User: The site on this Clostridium DUF2977 domain-containing protein mixes acidic, basic and polar side chains with a few hydrophobic ones. How can a 94-residue minibinder complement such a surface?

Target: MEEFKYKIYIKTDKNNCIIGVESDLTLEDTSGYIQIDEGIGDKYSHAQGNYFPRDKPLRDSQGRCNYKYVNNEVVELTDEEKESLFPIPVQQPTEQQILNAKLLQDNANMQLELEEQKKLNAQILLQIAGGSTNA

Starting binder: MIVDITVDYQGYIVEQEIEVPDDTTLKELEEISYEALYEYAESVGLEPKPAEFISLFGEDPEPDEIRLYSYLRFEDPDGILESIYAPIIARKNN

Co-folded model of the target and the binder:
């Protein structure tokens, strides 16, 4: 009896840099993708976060790709290749840095709103449960 | 319990850790992941297909953790499917 295996697909840019990894668990139309592997377990069923090592994911902290697909192999980019393909603008925040800062700000605002809602709900419950002793 | 939330889109990663009550339900964790995915999509101007929200449990979890994998699906301008991915790992406090 054959065990079901999840197929791993990658999406590349014009320079063969890997810009996406998907599993056929969730990817039903594989147009535009290249199958590179298959297997069982979370590495393959949830490949987007698990296929590549956590200490070297698809992109580094500056948003530069870490991997390319050439000659049917996944190969790490060198620092020279990264500088050539993903140059950093001098003295300006990148669009990725602006996006990351916005995401961090929005996430922090969402956390603050959640905490305020919880605090308000608790204050309302205390008023209901305790009643007013002040008449 | 401690909840690690990661939002991952094409390798762009935003991570956070929050603490929630130990009696937080699986449905509440699912709602947390949906909100994280949707907020990310709105913040970057992506228009996901709401019918493409998928939430799945992980395989072989550690004894004291819950692994939830959530996806929000959309199409790029060329019609190629993409996803925003938000794993949650929830662990009970000791």
């Amino acid at each position: 009896m054959e065990e079901f295996k999840y197929k791993i697909y990658i999406k590349t840019d014009k320079n063969n840099c890997i810009i996406g990894v998907e599993s056929d668990l969730t990817l039903e139309d594989t147009s535009g993708y290249i199958q590179i592997d298959e297997g069982i377990g979370d590495k393959y069923s949830h490949a987007q976060g698990n296929y590549f090592p956590r200490d070297k994911p698809l992109r580094d902290s500056q948003g530069r790709c870490n991997y390319k697909y050439v000659n049917n192999e996944v190969v790490e980019l060198t620092d020279e290749e990264k500088e050539s393909l993903f140059p950093i603008p001098v003295q300006q925040p990148t669009e990725q840095q602006i996006l990351n800062a916005k995401l961090l700000q929005d996430n922090a605002n969402m956390q603050l709103e959640l905490e305020e809602q919880k605090k308000l709900n608790a204050q309302i419950l205390l008023q209901i449960a305790g009643g007013s002793t002040n008449a | 319990m401690i909840v690690d939330i990661t939002v991952d889109y094409q390798g762009y990663i935003v991570e956070q850790e929050i603490e929630v009550p130990d009696d937080t339900t699986l449905k509440e964790l699912e709602e947390i992941s949906y909100e994280a995915l949707y907020e990310y999509a709105e913040s970057v101007g992506l228009e996901p297909k709401p019918a493409e929200f998928i939430s799945l449990f992980g395989e072989d979890p550690e004894p004291d953790e819950i692994r939830l994998y959530s996806y929000l699906r959309f199409e790029d301008p060329d019609g190629i499917l993409e996803s925003i991915y938000a794993p949650i790992i929830a662990r009970k406090n000791n």

Advisor: It has to combine packing with polar contacts that repay the cost of displacing water. All structures and outcomes here are computed and would need experiments to confirm them. Each variant is compared with the parent, the best design so far. Mutated residues are the binder's, and the partners they touch are the target's.

User: L56 rests against target L25 and H46, and Y85 against H46, Q48 and G49. Would L56->V with Y85->H outcompete the parent?

Advisor: No, it is predicted to lose. V56 keeps only H46, and H85 only Q48. The smaller side chains probably cover this patch less well.

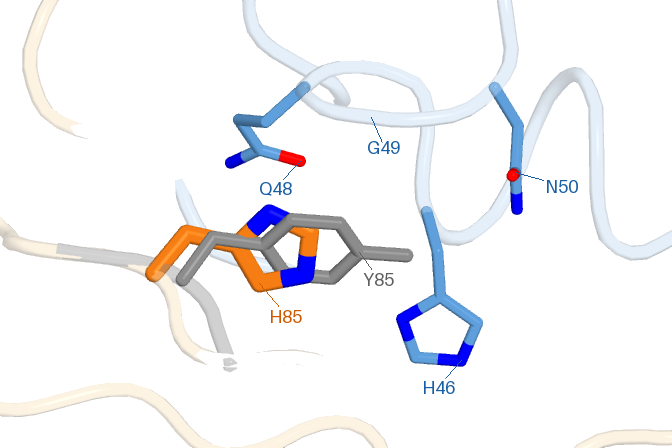
Y85->H near target H46, Q48, G49 and N50, with the old side chain gray, the new orange and target residues blue. Throughout, dashed lines are the polar contacts of just the one model drawn; some don't hold up in repeat predictions, and the text doesn't count them.

User: Q16 grazes target Q111, and I80 leans on Y33. Should Q16->K with I80->E bind worse?

Advisor: Yes, worse in the prediction. Neither new residue holds a contact, and binder E82 loses its salt bridge to K11. Glutamate may be a poor substitute for a hydrophobic group beside Y33.

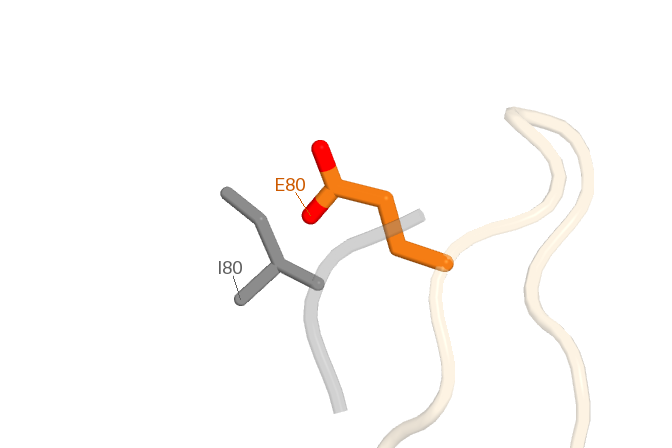
I80->E, with the old binder laid onto the new pose and no target residue close enough to draw.

User: E15 and R67 have no steady partners. What does E15->D with R67->Y do to binding?

Advisor: It impairs predicted binding. Neither replacement finds a partner, though the binder shifts and its Y12 loses a hydrogen bond to R59. The local contacts don't explain why.

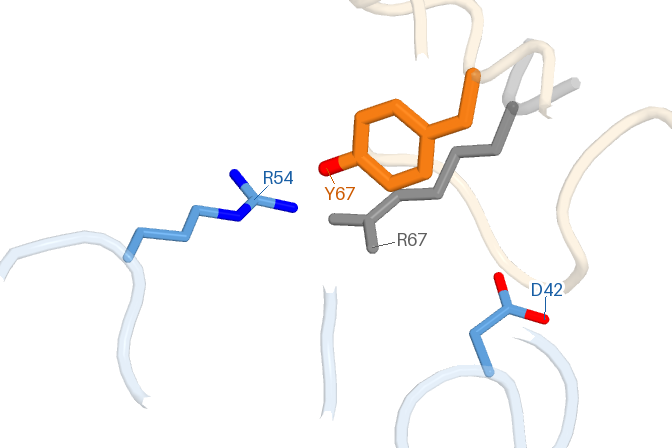
R67->Y with target D42 and R54.

User: D8 brushes target Q48 and G49, while Y71 lies against T26 and hydrogen-bonds to H46. Does D8->R with Y71->L reduce binding?

Advisor: Yes, predicted binding falls sharply, and no reliable pose emerges. Leucine lacks tyrosine's ring and hydroxyl, which may matter at H46, but the charge reversal could also contribute.

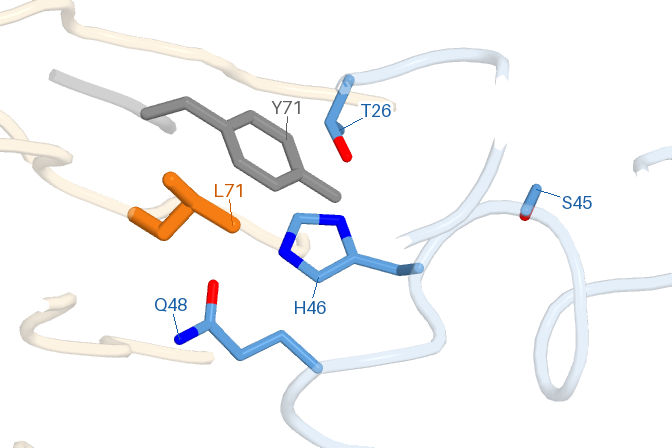
Y71->L with target T26, S45, H46 and Q48.

User: Y12 lies against target R59 and hydrogen-bonds to it and Q96; Q16 grazes Q111. Does Y12->Q with Q16->T make a weaker or stronger partner?

Advisor: Much weaker, by prediction, and the binder cannot be placed with confidence. Losing the ring against R59 may be part of the cause.

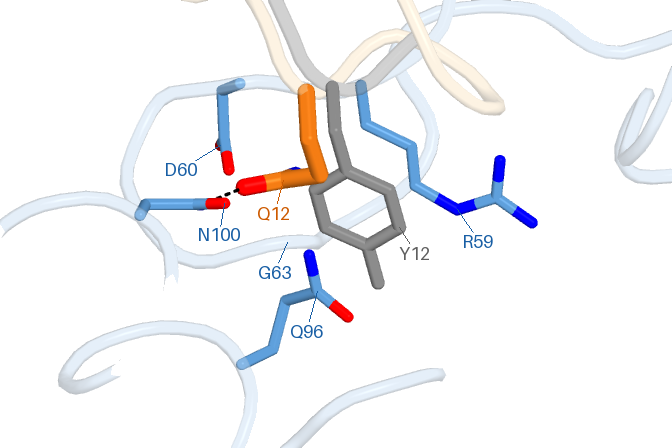
Y12->Q with target R59, D60, G63, Q96 and N100.

User: E59 makes a backbone hydrogen bond to target D42 despite their like charges, and I80 touches Y33. Would E59->D with I80->L outcompete the parent?

Advisor: No, it is expected to lose. D59 keeps D42 and adds packing with G41 and a hydrogen bond to S45, but L80 leaves Y33. Isoleucine's shape may matter as well as its hydrophobicity.

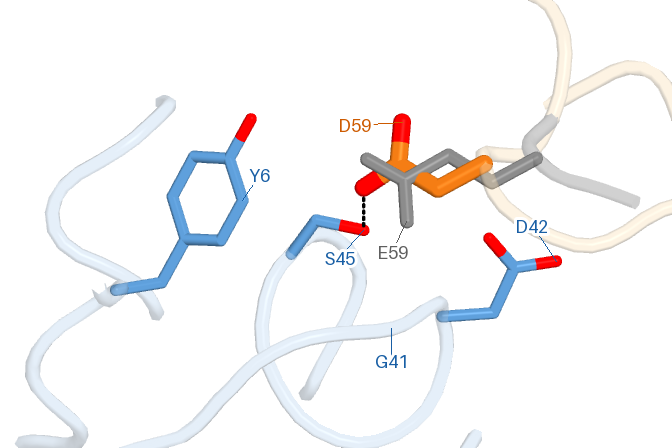
E59->D with target Y6, G41, D42 and S45.

User: Neither E39 nor P87 holds a contact. Should E39->D with P87->E bind worse?

Advisor: No, it is predicted to bind better and becomes the parent. The pose shifts and E87 forms a salt bridge with target R54, while D39 stays unpaired. The bridge is a plausible cause, and removing proline may also suit the strand, though neither mutation is tested alone.

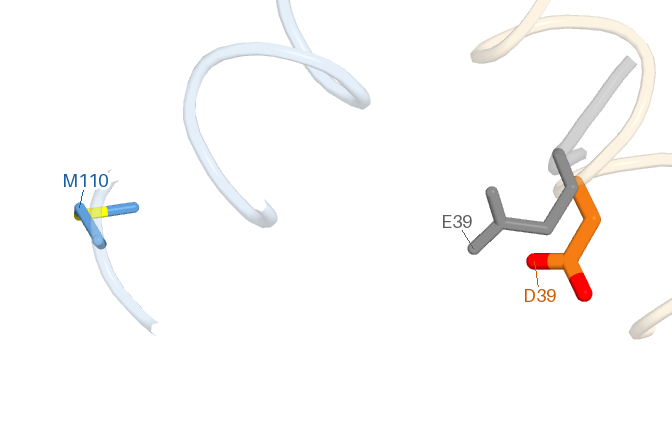
E39->D with target M110.

User: In this parent, Y12 contacts and hydrogen-bonds to target R59, and Q16 is unpaired. What does Y12->F with Q16->D do?

Advisor: It leaves predicted binding about unchanged, so the parent stays. F12 loses the hydrogen bond but touches R59, V90, Q92 and P93; D16 has no partner. The extra packing may offset the missing hydroxyl.

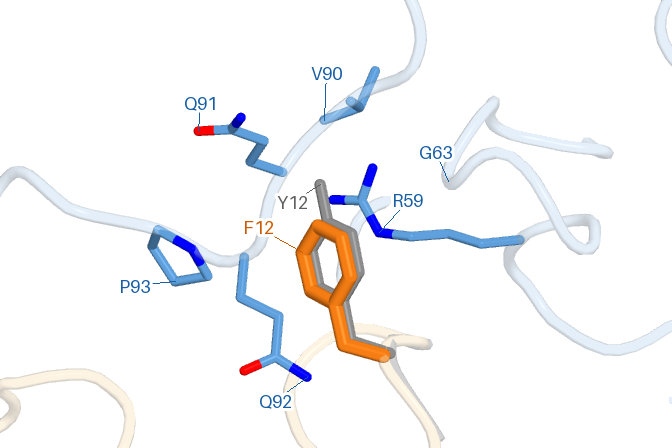
Y12->F with target R59, V90, Q92 and P93, the old binder laid onto the new pose.

User: D4 is unpaired, while L81 touches target D29 and makes a backbone hydrogen bond to Y33. Does D4->N with L81->Y reduce binding?

Advisor: No, modelled binding holds, and the parent stays. N4 remains unpaired and Y81 repeats leucine's contacts, so the ring seems to add little.

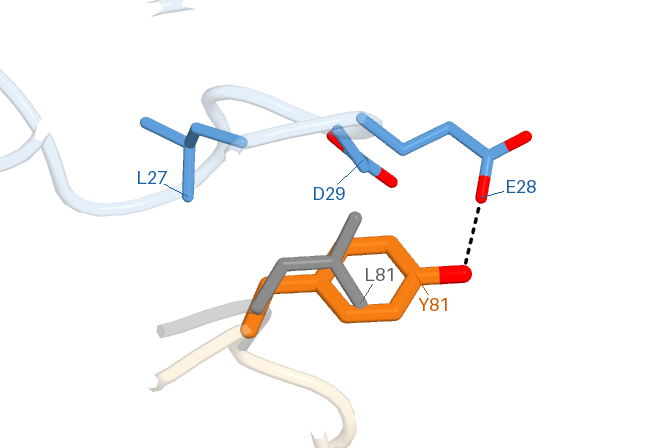
L81->Y with target L27, E28 and D29.

User: Q10 makes a backbone hydrogen bond to target R59, and S43 has no partner. Is Q10->E with S43->A weaker or stronger?

Advisor: Weaker, the prediction suggests. A43 is unpaired, and E10 keeps R59 and gains a salt bridge to K11. However, binder I80 and L81 lose Y33, and L81 also loses D29. The new bridge may draw the binder into a poorer position.

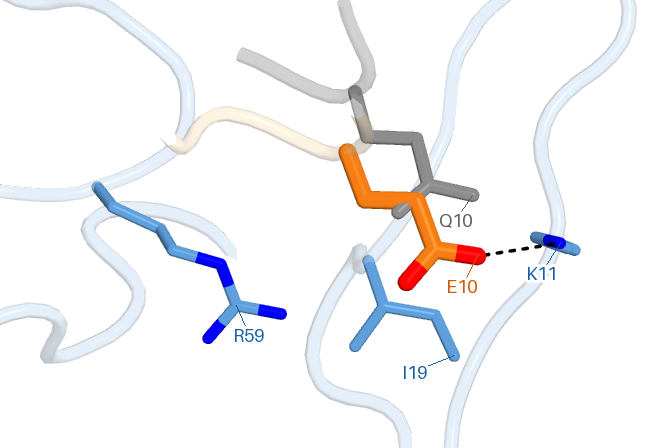
Q10->E with target K11, I19 and R59.

User: Y12 holds target R59, while Y85 covers Q48 and G49 and hydrogen-bonds to N50. Would Y12->G with Y85->R outcompete the parent?

Advisor: No, it is predicted to lose. G12 scarcely reaches R59. R85 keeps tyrosine's contacts and bonds to the H46 backbone, but sits near positive R54. Lost packing and charge repulsion may outweigh the hydrogen bonds gained here and elsewhere.

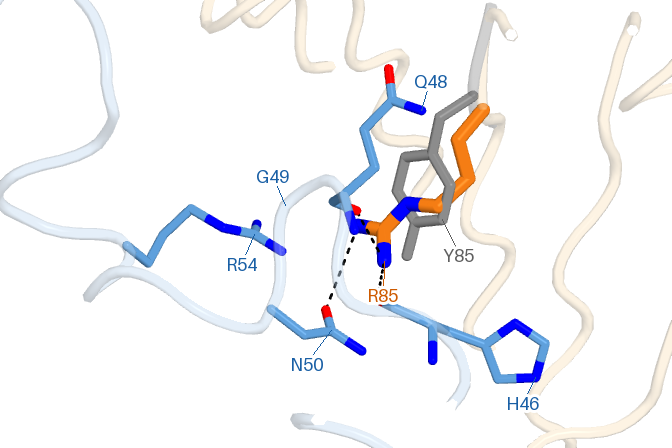
Y85->R with target H46, Q48, G49, N50 and R54.

User: I80 leans on target Y33, and E82 forms a salt bridge with K11. Should I80->M with E82->Q bind worse?

Advisor: Yes, worse as modelled. M80 only grazes K11, Q82 has no steady partner, and hydrogen bonds from binder L81 to Y33 and binder S83 to E22 disappear. Losing both charge pairing and packing probably loosens this strand.

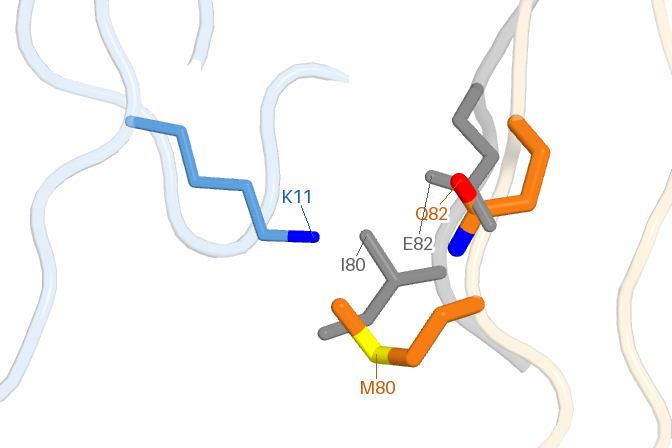
I80->M and E82->Q with target K11, the old binder laid onto the new pose.

User: E35 is unpaired, and L81 contacts target D29 and Y33. What does E35->K with L81->E do?

Advisor: It enhances predicted binding, and this variant becomes the parent. E81 keeps the Y33 backbone bond, lies along L27, E28 and D29, and hydrogen-bonds to the backbone of the last two. Binder R73 also gains packing with E28. Backbone NH groups suit a carboxylate, which may outweigh repulsion from E28. K35 holds no contact, though its contribution cannot be excluded.

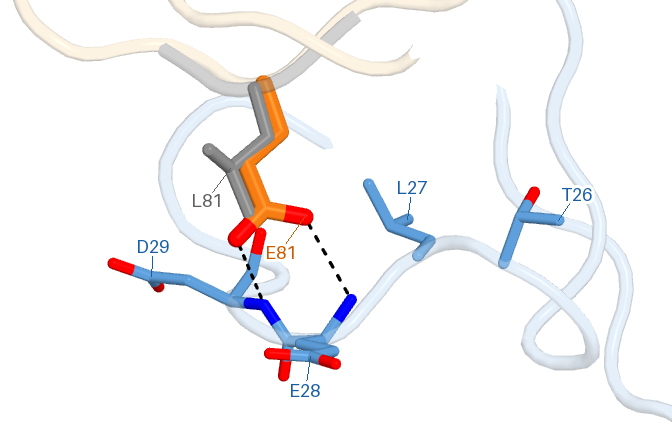
L81->E with target T26, L27, E28 and D29.

User: E82 pairs with target K11, and S83 hydrogen-bonds to E22 and Q48. Does E82->R with S83->K reduce binding?

Advisor: Yes, computed binding drops greatly, leaving no dependable pose. Arginine may repel K11, and lysine may not fit where serine does.

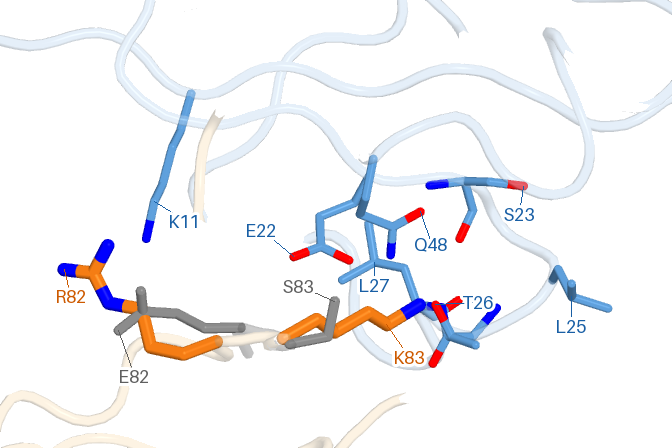
E82->R and S83->K with target K11, E22, T26 and Q48, the variant laid onto the parent's pose.

User: E81 bonds to the backbone of target E28 and D29, and S83 to E22 and Q48. Is E81->D with S83->R weaker or stronger?

Advisor: Far weaker in the prediction, with its placement uncertain. Aspartate may fall short of the loop, and arginine may crowd serine's site; the two effects cannot be separated.

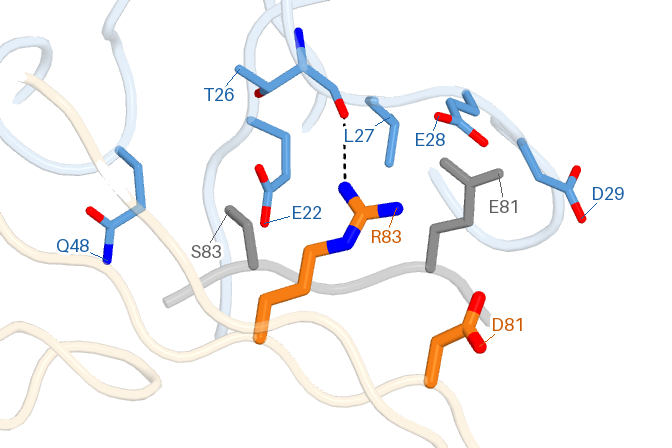
E81->D and S83->R with target E22, E28, D29 and Q48.

User: Q10 has its backbone bond to target R59, and I54 brushes T26. Would Q10->D with I54->L outcompete the parent?

Advisor: No, it is expected to lose badly, and no trustworthy pose appears. The old contacts don't explain so large a change, though altered loop or strand geometry might.

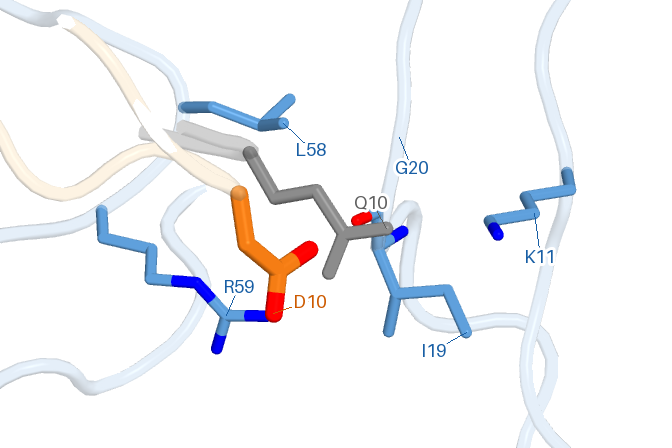
Q10->D with target K11, I19, L58 and R59, the variant laid onto the parent's pose.

User: Which design comes out best?

Advisor: The one carrying E35->K, E39->D, L81->E and P87->E. It is predicted to bind far better than the start, with a confidently modelled interface.

Final binder: MIVDITVDYQGYIVEQEIEVPDDTTLKELEEISYKALYDYAESVGLEPKPAEFISLFGEDPEPDEIRLYSYLRFEDPDGIEESIYAEIIARKNN

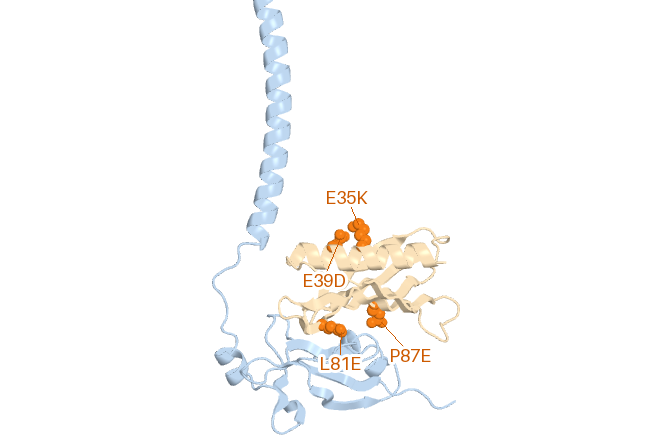
The final complex, with the target pale blue, the binder pale orange and side chains that differ from the start as orange spheres.

User: What does this target want from a binder?

Advisor: The predictions favor an acidic binder strand, with E81 against the backbone of target E28 and D29, E82 paired with K11, and E87 with R54. Along that strand they favor isoleucine at 80 against Y33, a small polar serine at 83 for E22 and Q48, and tyrosine at 85 over Q48 and G49. Binder L56, Y69 and Y71 surround target H46, while Q10 and an aromatic ring at 12 hold R59.

Because the mutations come in pairs, these individual preferences are inferences. The predictions argue against long basic side chains at 82, 83 and 85, acids at 10, and smaller side chains at 56, 71 and 81. They also discourage removing the ring at 12, or gaining a polar contact at the cost of the hold on target Y33.